Student: A tryptophan on one strand of the target stands out in this site, with an antibody lysine and tyrosine both resting against it. The target is a bacterial protein of the nuclear transport factor 2 family: MQPEEIRAIIKQAGDAWVKEDAEAFASLFGQEGEFIVPGNRWVGRDTIRDVAEGFFKSYSNIKVEIKQIIIEGDRAAVEWYWEDREDATNRLNRADDAIVIEFKNDQIVRFREYIDTQTWGG

The starting antibody Fv is: VH: QVQLVQSGAEVKKPGASVKVSCKASGYTFTDYLIHWVRQAPGQRLEWMGWIDFETGETRYSQKFQDRVTITRDTSTTTAYMELSSLRSEDTAVYYCALFNSSSPTDGLDIWGQGTMVTVSS VL: DIVMTQSPDSLAVSLGERATINCKSSQSLLGGKYGKNNLAWYQQKPGQPPNLLIYWASTRASGVPDRFSGSGSGTDFTLTISSLQAEDVAVYYCHQLSFLPSTFGGGTKVEIK

Co-folded model of the target and the binder:
Amino acid sequence: MQPEEIRAIIKQAGDAWVKEDAEAFASLFGQEGEFIVPGNRWVGRDTIRDVAEGFFKSYSNIKVEIKQIIIEGDRAAVEWYWEDREDATNRLNRADDAIVIEFKNDQIVRFREYIDTQTWGG
Amino acid sequence: QVQLVQSGAEVKKPGASVKVSCKASGYTFTDYLIHWVRQAPGQRLEWMGWIDFETGETRYSQKFQDRVTITRDTSTTTAYMELSSLRSEDTAVYYCALFNSSSPTDGLDIWGQGTMVTVSS
Amino acid sequence: DIVMTQSPDSLAVSLGERATINCKSSQSLLGGKYGKNNLAWYQQKPGQPPNLLIYWASTRASGVPDRFSGSGSGTDFTLTISSLQAEDVAVYYCHQLSFLPSTFGGGTKVEIK
Repeated sequence: MQPEEIRAIIKQAGDAWVKEDAEAFASLFGQEGEFIVPGNRWVGRDTIRDVAEGFFKSYSNIKVEIKQIIIEGDRAAVEWYWEDREDATNRLNRADDAIVIEFKNDQIVRFREYIDTQTWGG
Repeated sequence: QVQLVQSGAEVKKPGASVKVSCKASGYTFTDYLIHWVRQAPGQRLEWMGWIDFETGETRYSQKFQDRVTITRDTSTTTAYMELSSLRSEDTAVYYCALFNSSSPTDGLDIWGQGTMVTVSS
Repeated sequence: DIVMTQSPDSLAVSLGERATINCKSSQSLLGGKYGKNNLAWYQQKPGQPPNLLIYWASTRASGVPDRFSGSGSGTDFTLTISSLQAEDVAVYYCHQLSFLPSTFGGGTKVEIK
């Protein structure tokens, strides 16, 4: 993939979270794509959509600010600032995330988030 | 240390309203939610809503949304829960409870003593 | 609304023996991508408000004796009292605070014998 195509997909991923659009997020993945966070792994576009929909039932006011994108071939590393609000507790969460992404056929095949838990919930 | 002291027991007729107060003592008011939870005799606890004490923002259980109003008075450090159009099934102990969003504790660790509201004809 | 189902409804345990209380949620309580279970356990004695024992499924609240422990993840959670004492006679409730409205289990009454 060209670097500009990779950057566009990464921007679309962030925009999907900000817009609370689970289908937009899931559609960026290949049919057997993996979404990985600490302690959890989900496989497949339908499962990833359901996970994002579930997140939006509990969290709101999502902000994403992409800080850096490092691209090597069909792989990328992304640093972004994340903010959300837990609806049940009104807790404001802020985090600096690192994300390692693998691409194939213009689709995400692996999206692995590393979340700084020391800034989480603070 | 924060303490929550509630107003006294009330007896009401069907169709009336009740307003329960919950006075907080101790400090701080930033990052506090006051939750309202009721418990009918022999029944489970039931969440009614919360208020952010600093901002006045509220959330209500959909079950109660058209009958409950939660407010606060920052000058007296008091939260209020008003339930209207009372029915016999509203007979319960009504609790206020504190959630501190700045604390690592993710639970309701400070509770008022409860206010018994009896709805009878 | 998330349904919280506790079992058993009541439990009789000899002093010094282990008491085990189960709680199931109708949906996973892992808060989406954060991997945290916002599940709490409360003890309630007659005529008293609930008292927080455990939060985040397994974290003991301040001042709670070591004999109380919580475990589980996702939909299945357990409260264990490793050596029941007389003062532990109470009703125990699980509570999810992951989704609005937050919801409580039906309670488990723990008695001696």

How does it sit?

Tutor: Every structure and outcome here comes from computation, with no binding measured in an experiment. Numbering runs sequentially along each chain. Antibody residues carry HC or LC, for heavy or light chain, and the rest are the target's. Your tryptophan is W82, met by LC K33 and LC Y34. The HC loops and LC CDR3 gather around the stretch from R85 to R91, and LC CDR3 also reaches S58.

Student: LC K36, in CDR1, has no lasting contact with the target. Does K to Y at position 36 leave binding unchanged?

Tutor: No, predicted binding goes down, so the start remains the working design. The tyrosine hydrogen-bonds to E86 and lies against W120, and LC Y34 gains contact with I115. These gains don't explain the drop, though losing a positive charge near acidic E86 may matter.

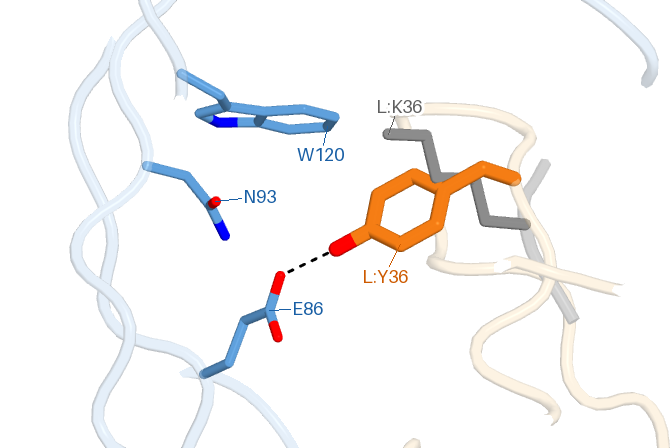
K to Y at LC position 36 near E86, N93 and W120, with the old side chain gray, the new one orange and target residues blue. Throughout, dashed lines are the polar contacts of just the one model drawn; a bond that most other predictions lack is treated as absent in the text.

Student: LC S98, in CDR3, makes a backbone hydrogen bond to S58. Is S to A at position 98 harmful or helpful?

Tutor: Neither, by the prediction, and the serine stays. Alanine keeps that bond, and HC E57 picks up one to N90. The serine hydroxyl seems to contribute little.

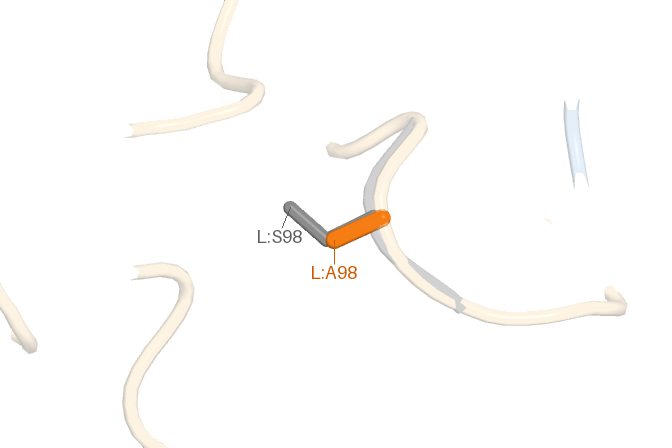
S to A at LC position 98, with no target residue close enough to draw.

Student: Take the same serine, with its backbone bond to S58. Does S to H at LC position 98 favour binding or disfavour it?

Tutor: The prediction favours it, and this becomes the working design. Histidine keeps the backbone bond, adds a side-chain hydrogen bond to S58, and rests against S58 and Y59. A polar ring probably reaches surface that serine and alanine cannot. The HC E57 bond to N90 appears too, but it brought no gain alongside alanine.

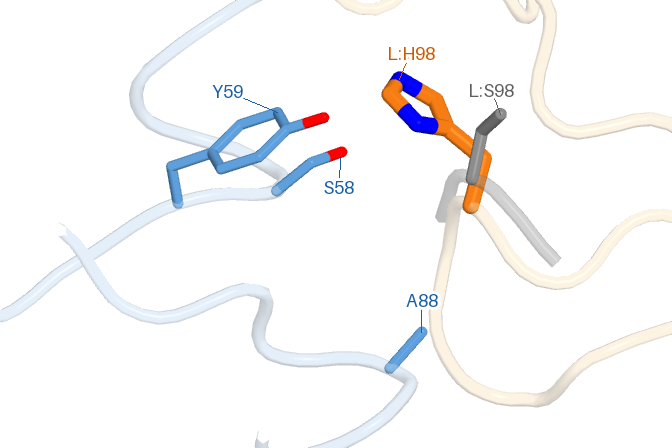
S to H at LC position 98, with S58, Y59 and A88.

Student: HC S101, in CDR3, bonds to R91 through its backbone. Is S to I at position 101 likely to make the binder stickier?

Tutor: No, likely unchanged, so it is not kept. Isoleucine retains the bond and leans on R91, while HC P104 meets G121. The main chain, which both residues share, may be what counts here.

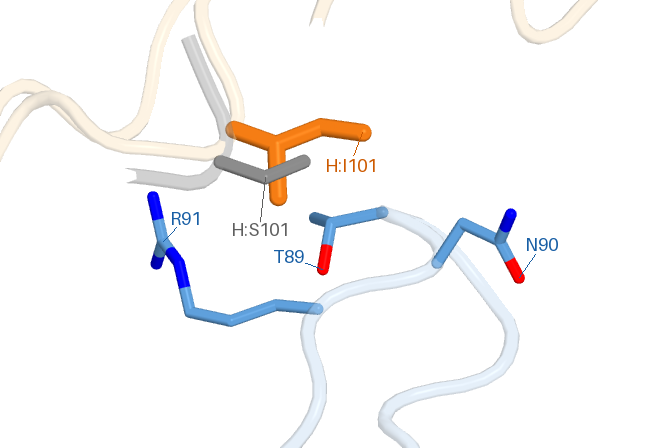
S to I at HC position 101, with T89, N90 and R91.

Student: HC R59, in CDR2, sits near the like charge of R85. Is binding diminished with R to K at position 59?

Tutor: No, it is predicted to be undiminished, though no better, and arginine stays. Lysine makes no consistent contact. The closeness of the charges was presumably costing little.

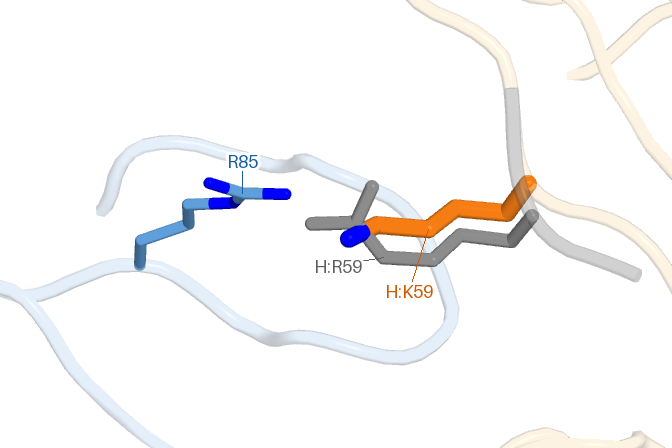
R to K at HC position 59, with R85.

Student: LC L100, in CDR3, lies against D87 and A88. Does L to F at position 100 leave binding unchanged?

Tutor: No, modelled binding goes down, and leucine stays. Phenylalanine touches only D87. HC R59 gains a bond to the D87 backbone, but HC L33 loses T89, and the hydrogen bonds from HC W50 to A88 and HC E57 to N90 disappear. The bulky ring may nudge this target loop away from the HC.

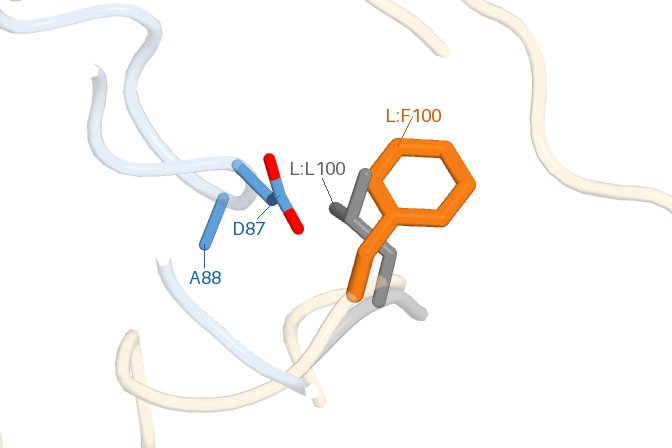
L to F at LC position 100, with D87 and A88.

Student: HC D106, in CDR3, forms a salt bridge with R91 but sits near acidic E86. LC F99, also in a CDR3, only grazes S58 and A88. Is D to Y at HC position 106, with F to L at LC position 99, harmful or helpful?

Tutor: Apparently neither, in the model, so both are left behind. The tyrosine hydrogen-bonds to E86 and covers E86, T89 and R91, while the leucine meets K57 and S58. LC K36 loses a contact with W120, and LC L100 loses D87. New packing and relief from repulsion may just offset the lost salt bridge.

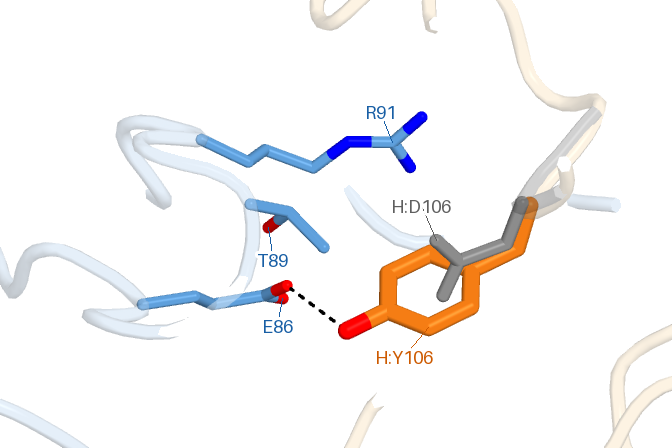
D to Y at HC position 106, with E86, T89 and R91.

Student: Back to LC L100, against D87 and A88. Does L to S at position 100 favour binding or disfavour it?

Tutor: The prediction disfavours it, so it is dropped. Serine hardly reaches either residue, and the contacts of HC E57 with N90 and LC K36 with W120 go. A small polar group seems a poor replacement for nonpolar packing.

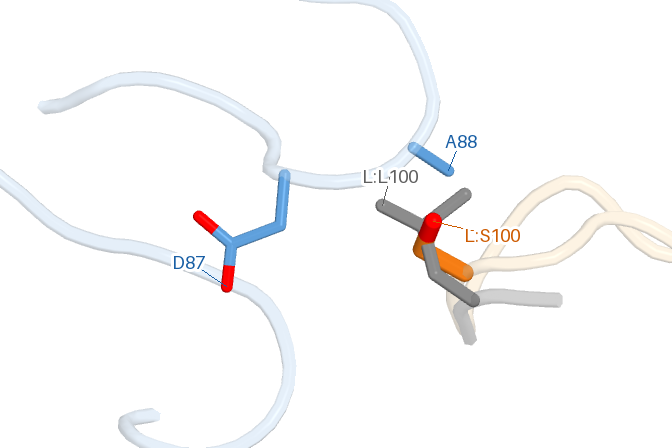
L to S at LC position 100, with D87 and A88.

Student: LC F99 still just brushes S58 and A88. Is F to L at position 99, on its own, likely to make the binder stickier?

Tutor: No, likely unchanged, and it is set aside. Leucine settles against S58 while LC L100 loses D87, perhaps an even trade. This suggests that the tyrosine at HC position 106 was roughly neutral too.

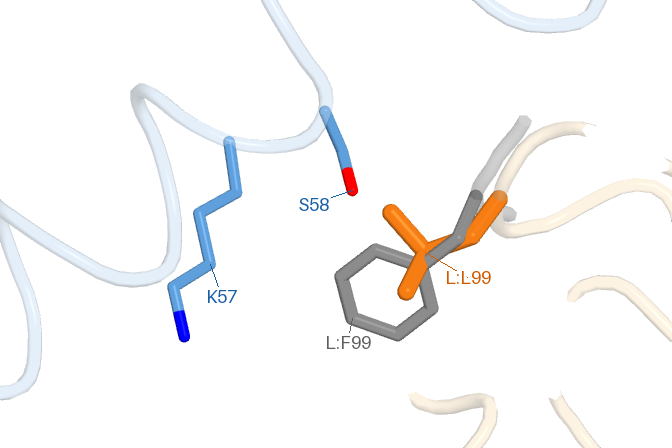
F to L at LC position 99, with K57 and S58.

Student: For that same lightly touching phenylalanine, is binding diminished with F to I at LC position 99?

Tutor: No, it is computed to be about the same, and phenylalanine stays. Isoleucine touches K57, and LC L100 again loses D87. The position looks peripheral, accepting each of these hydrophobic shapes.

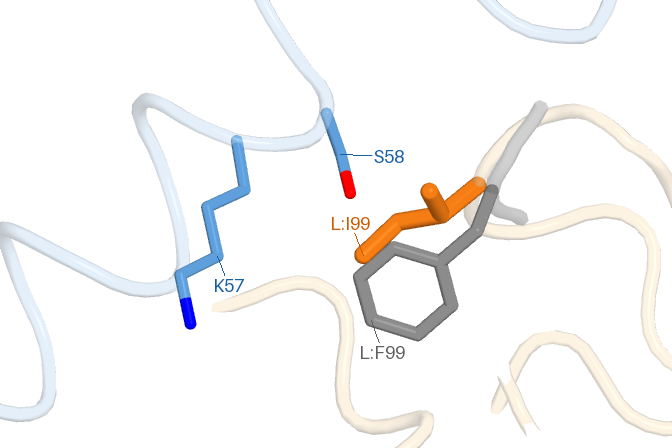
F to I at LC position 99, with K57 and S58.

Student: Does L to Q at LC position 100, where leucine rests on D87 and A88, leave binding unchanged?

Tutor: No, expected binding goes down, and the working design stands. Glutamine makes only glancing contact with them, and LC K36 loses W120. It is close to leucine in size, so polarity is a plausible cause, as with serine.

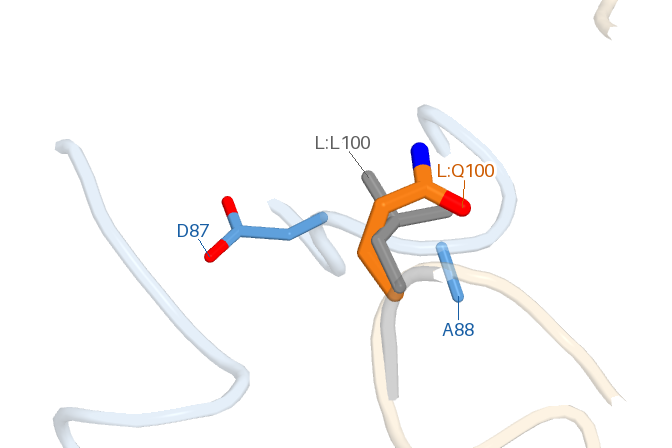
L to Q at LC position 100, with D87 and A88.

Student: HC L33, in CDR1, presses against T89 and N90. Is L to S at position 33 harmful or helpful?

Tutor: Helpful, the model suggests, and it joins LC H98 in the working design. Serine hydrogen-bonds to N90, and the pose shifts. HC H35 now touches T89 and bonds to its backbone, and HC D31 forms a salt bridge with R85. The HC E57 bond to N90 is lost, as are backbone bonds from HC S101 and HC T105 to R91. The smaller side chain probably lets the target loop settle among polar partners.

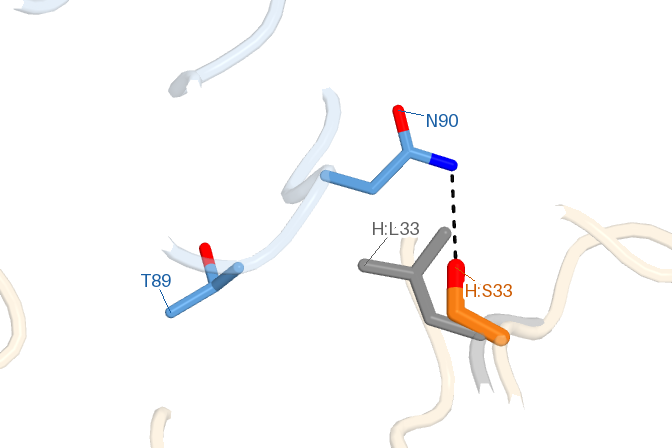
L to S at HC position 33, with T89 and N90 and the old binder laid onto the new pose.

Student: HC T105, in CDR3, now scarcely touches R91. Does T to L at position 105 favour binding or disfavour it?

Tutor: Neither, it seems from the prediction, so threonine stays. Leucine finds no stable partner, although LC N38 gains a hydrogen bond to E86. This side chain probably lies outside the useful interface.

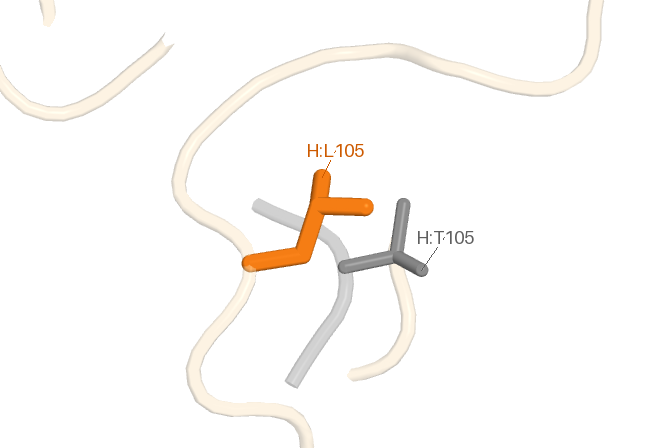
T to L at HC position 105, with no target residue close enough to draw.

Student: HC F99, in CDR3, sits against T89 and R91. Is F to W at position 99 likely to make the binder stickier?

Tutor: No, likely less sticky, and it is not kept. Tryptophan touches the same residues, but HC S101 loses a backbone bond with L92, and LC L100 loses D87. R85 trades its salt bridge with HC D31 for one with HC E57, coming near the like charge of HC R59. The larger ring may unseat the loop.

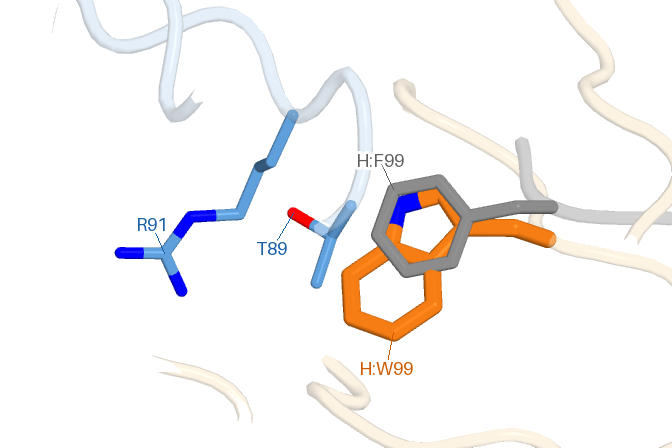
F to W at HC position 99, with T89 and R91.

Student: HC S102, in CDR3, skims L92, and LC L100 now rests on D87 alone. Is binding diminished with S to T at HC position 102 plus L to A at LC position 100?

Tutor: No, it is predicted to be enhanced, and both enter the working design. Threonine packs against L92, and alanine against D87 and A88. HC R59 now lies against D87 and bonds to its backbone. Alanine is compact and nonpolar, which may suit a spot where phenylalanine, serine and glutamine fared worse. But those variants had the earlier pose, and neither mutation appears alone, so the credit cannot be divided.

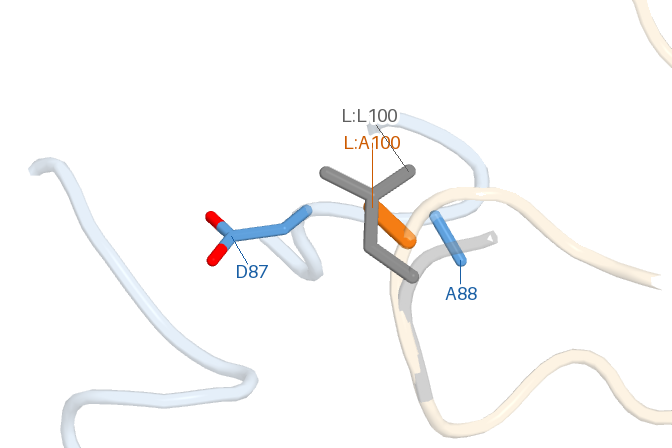
L to A at LC position 100, with D87 and A88.

Student: In LC CDR1, LC G35 has no regular contact and LC N38 hardly meets E86. Do G to Q at position 35 and N to Y at position 38 together leave binding unchanged?

Tutor: Yes, about unchanged in the prediction, and neither is kept. Glutamine brushes P38, G39 and N40, while tyrosine packs and hydrogen-bonds with Y59 and E86. However, LC K36 loses a salt bridge to E86 along with its proximity to positive R91, and HC D106 stops packing against R91. Gains and losses may cancel.

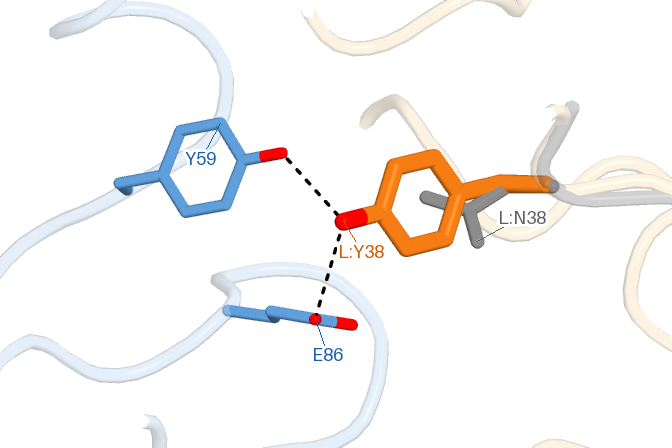
N to Y at LC position 38, with Y59 and E86.

Student: Which design comes out best overall?

Tutor: The one with LC H98, HC S33, HC T102 and LC A100. It is predicted to bind far better than the start, with a confidently modelled interface. Its sequence is: VH: QVQLVQSGAEVKKPGASVKVSCKASGYTFTDYSIHWVRQAPGQRLEWMGWIDFETGETRYSQKFQDRVTITRDTSTTTAYMELSSLRSEDTAVYYCALFNSTSPTDGLDIWGQGTMVTVSS VL: DIVMTQSPDSLAVSLGERATINCKSSQSLLGGKYGKNNLAWYQQKPGQPPNLLIYWASTRASGVPDRFSGSGSGTDFTLTISSLQAEDVAVYYCHQLHFAPSTFGGGTKVEIK

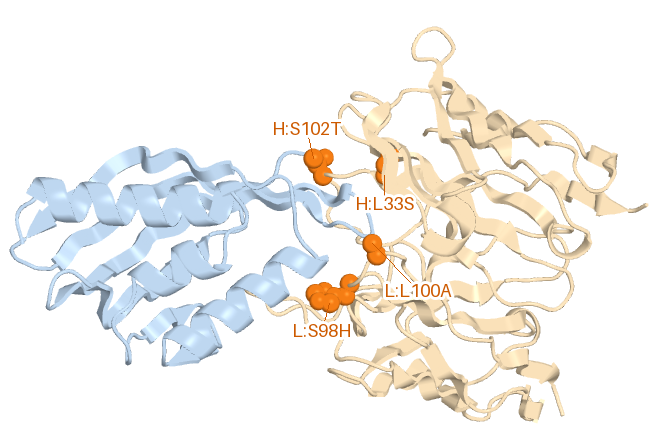
The whole final complex, with the target pale blue, the binder pale orange and side chains that differ from the start as orange spheres.

Student: So what does this target want from a binder?

Tutor: The predictions favour a close fit around R85 to L92. That means a small polar residue at HC position 33, which in the final model joins HC H35 in bonding to the T89 backbone, and phenylalanine at HC position 99 against T89 and R91. Alanine at LC position 100 and threonine at HC position 102 are favoured as a pair, and so is histidine alone at LC position 98, beside S58.

Charged partners surround the loop: HC D31 and HC D52 for R85, LC K36 for E86, HC R59 for D87, and HC D106 for R91. LC K33 and LC Y34 cover F55 and W82, though no variant tests them.

The predictions argue against tryptophan at HC position 99, tyrosine at LC position 36, and a bulky ring or polar side chain at LC position 100. The swaps at LC position 99 and HC positions 101 and 105 make little predicted difference, so an added contact is not by itself a reason to expect tighter binding.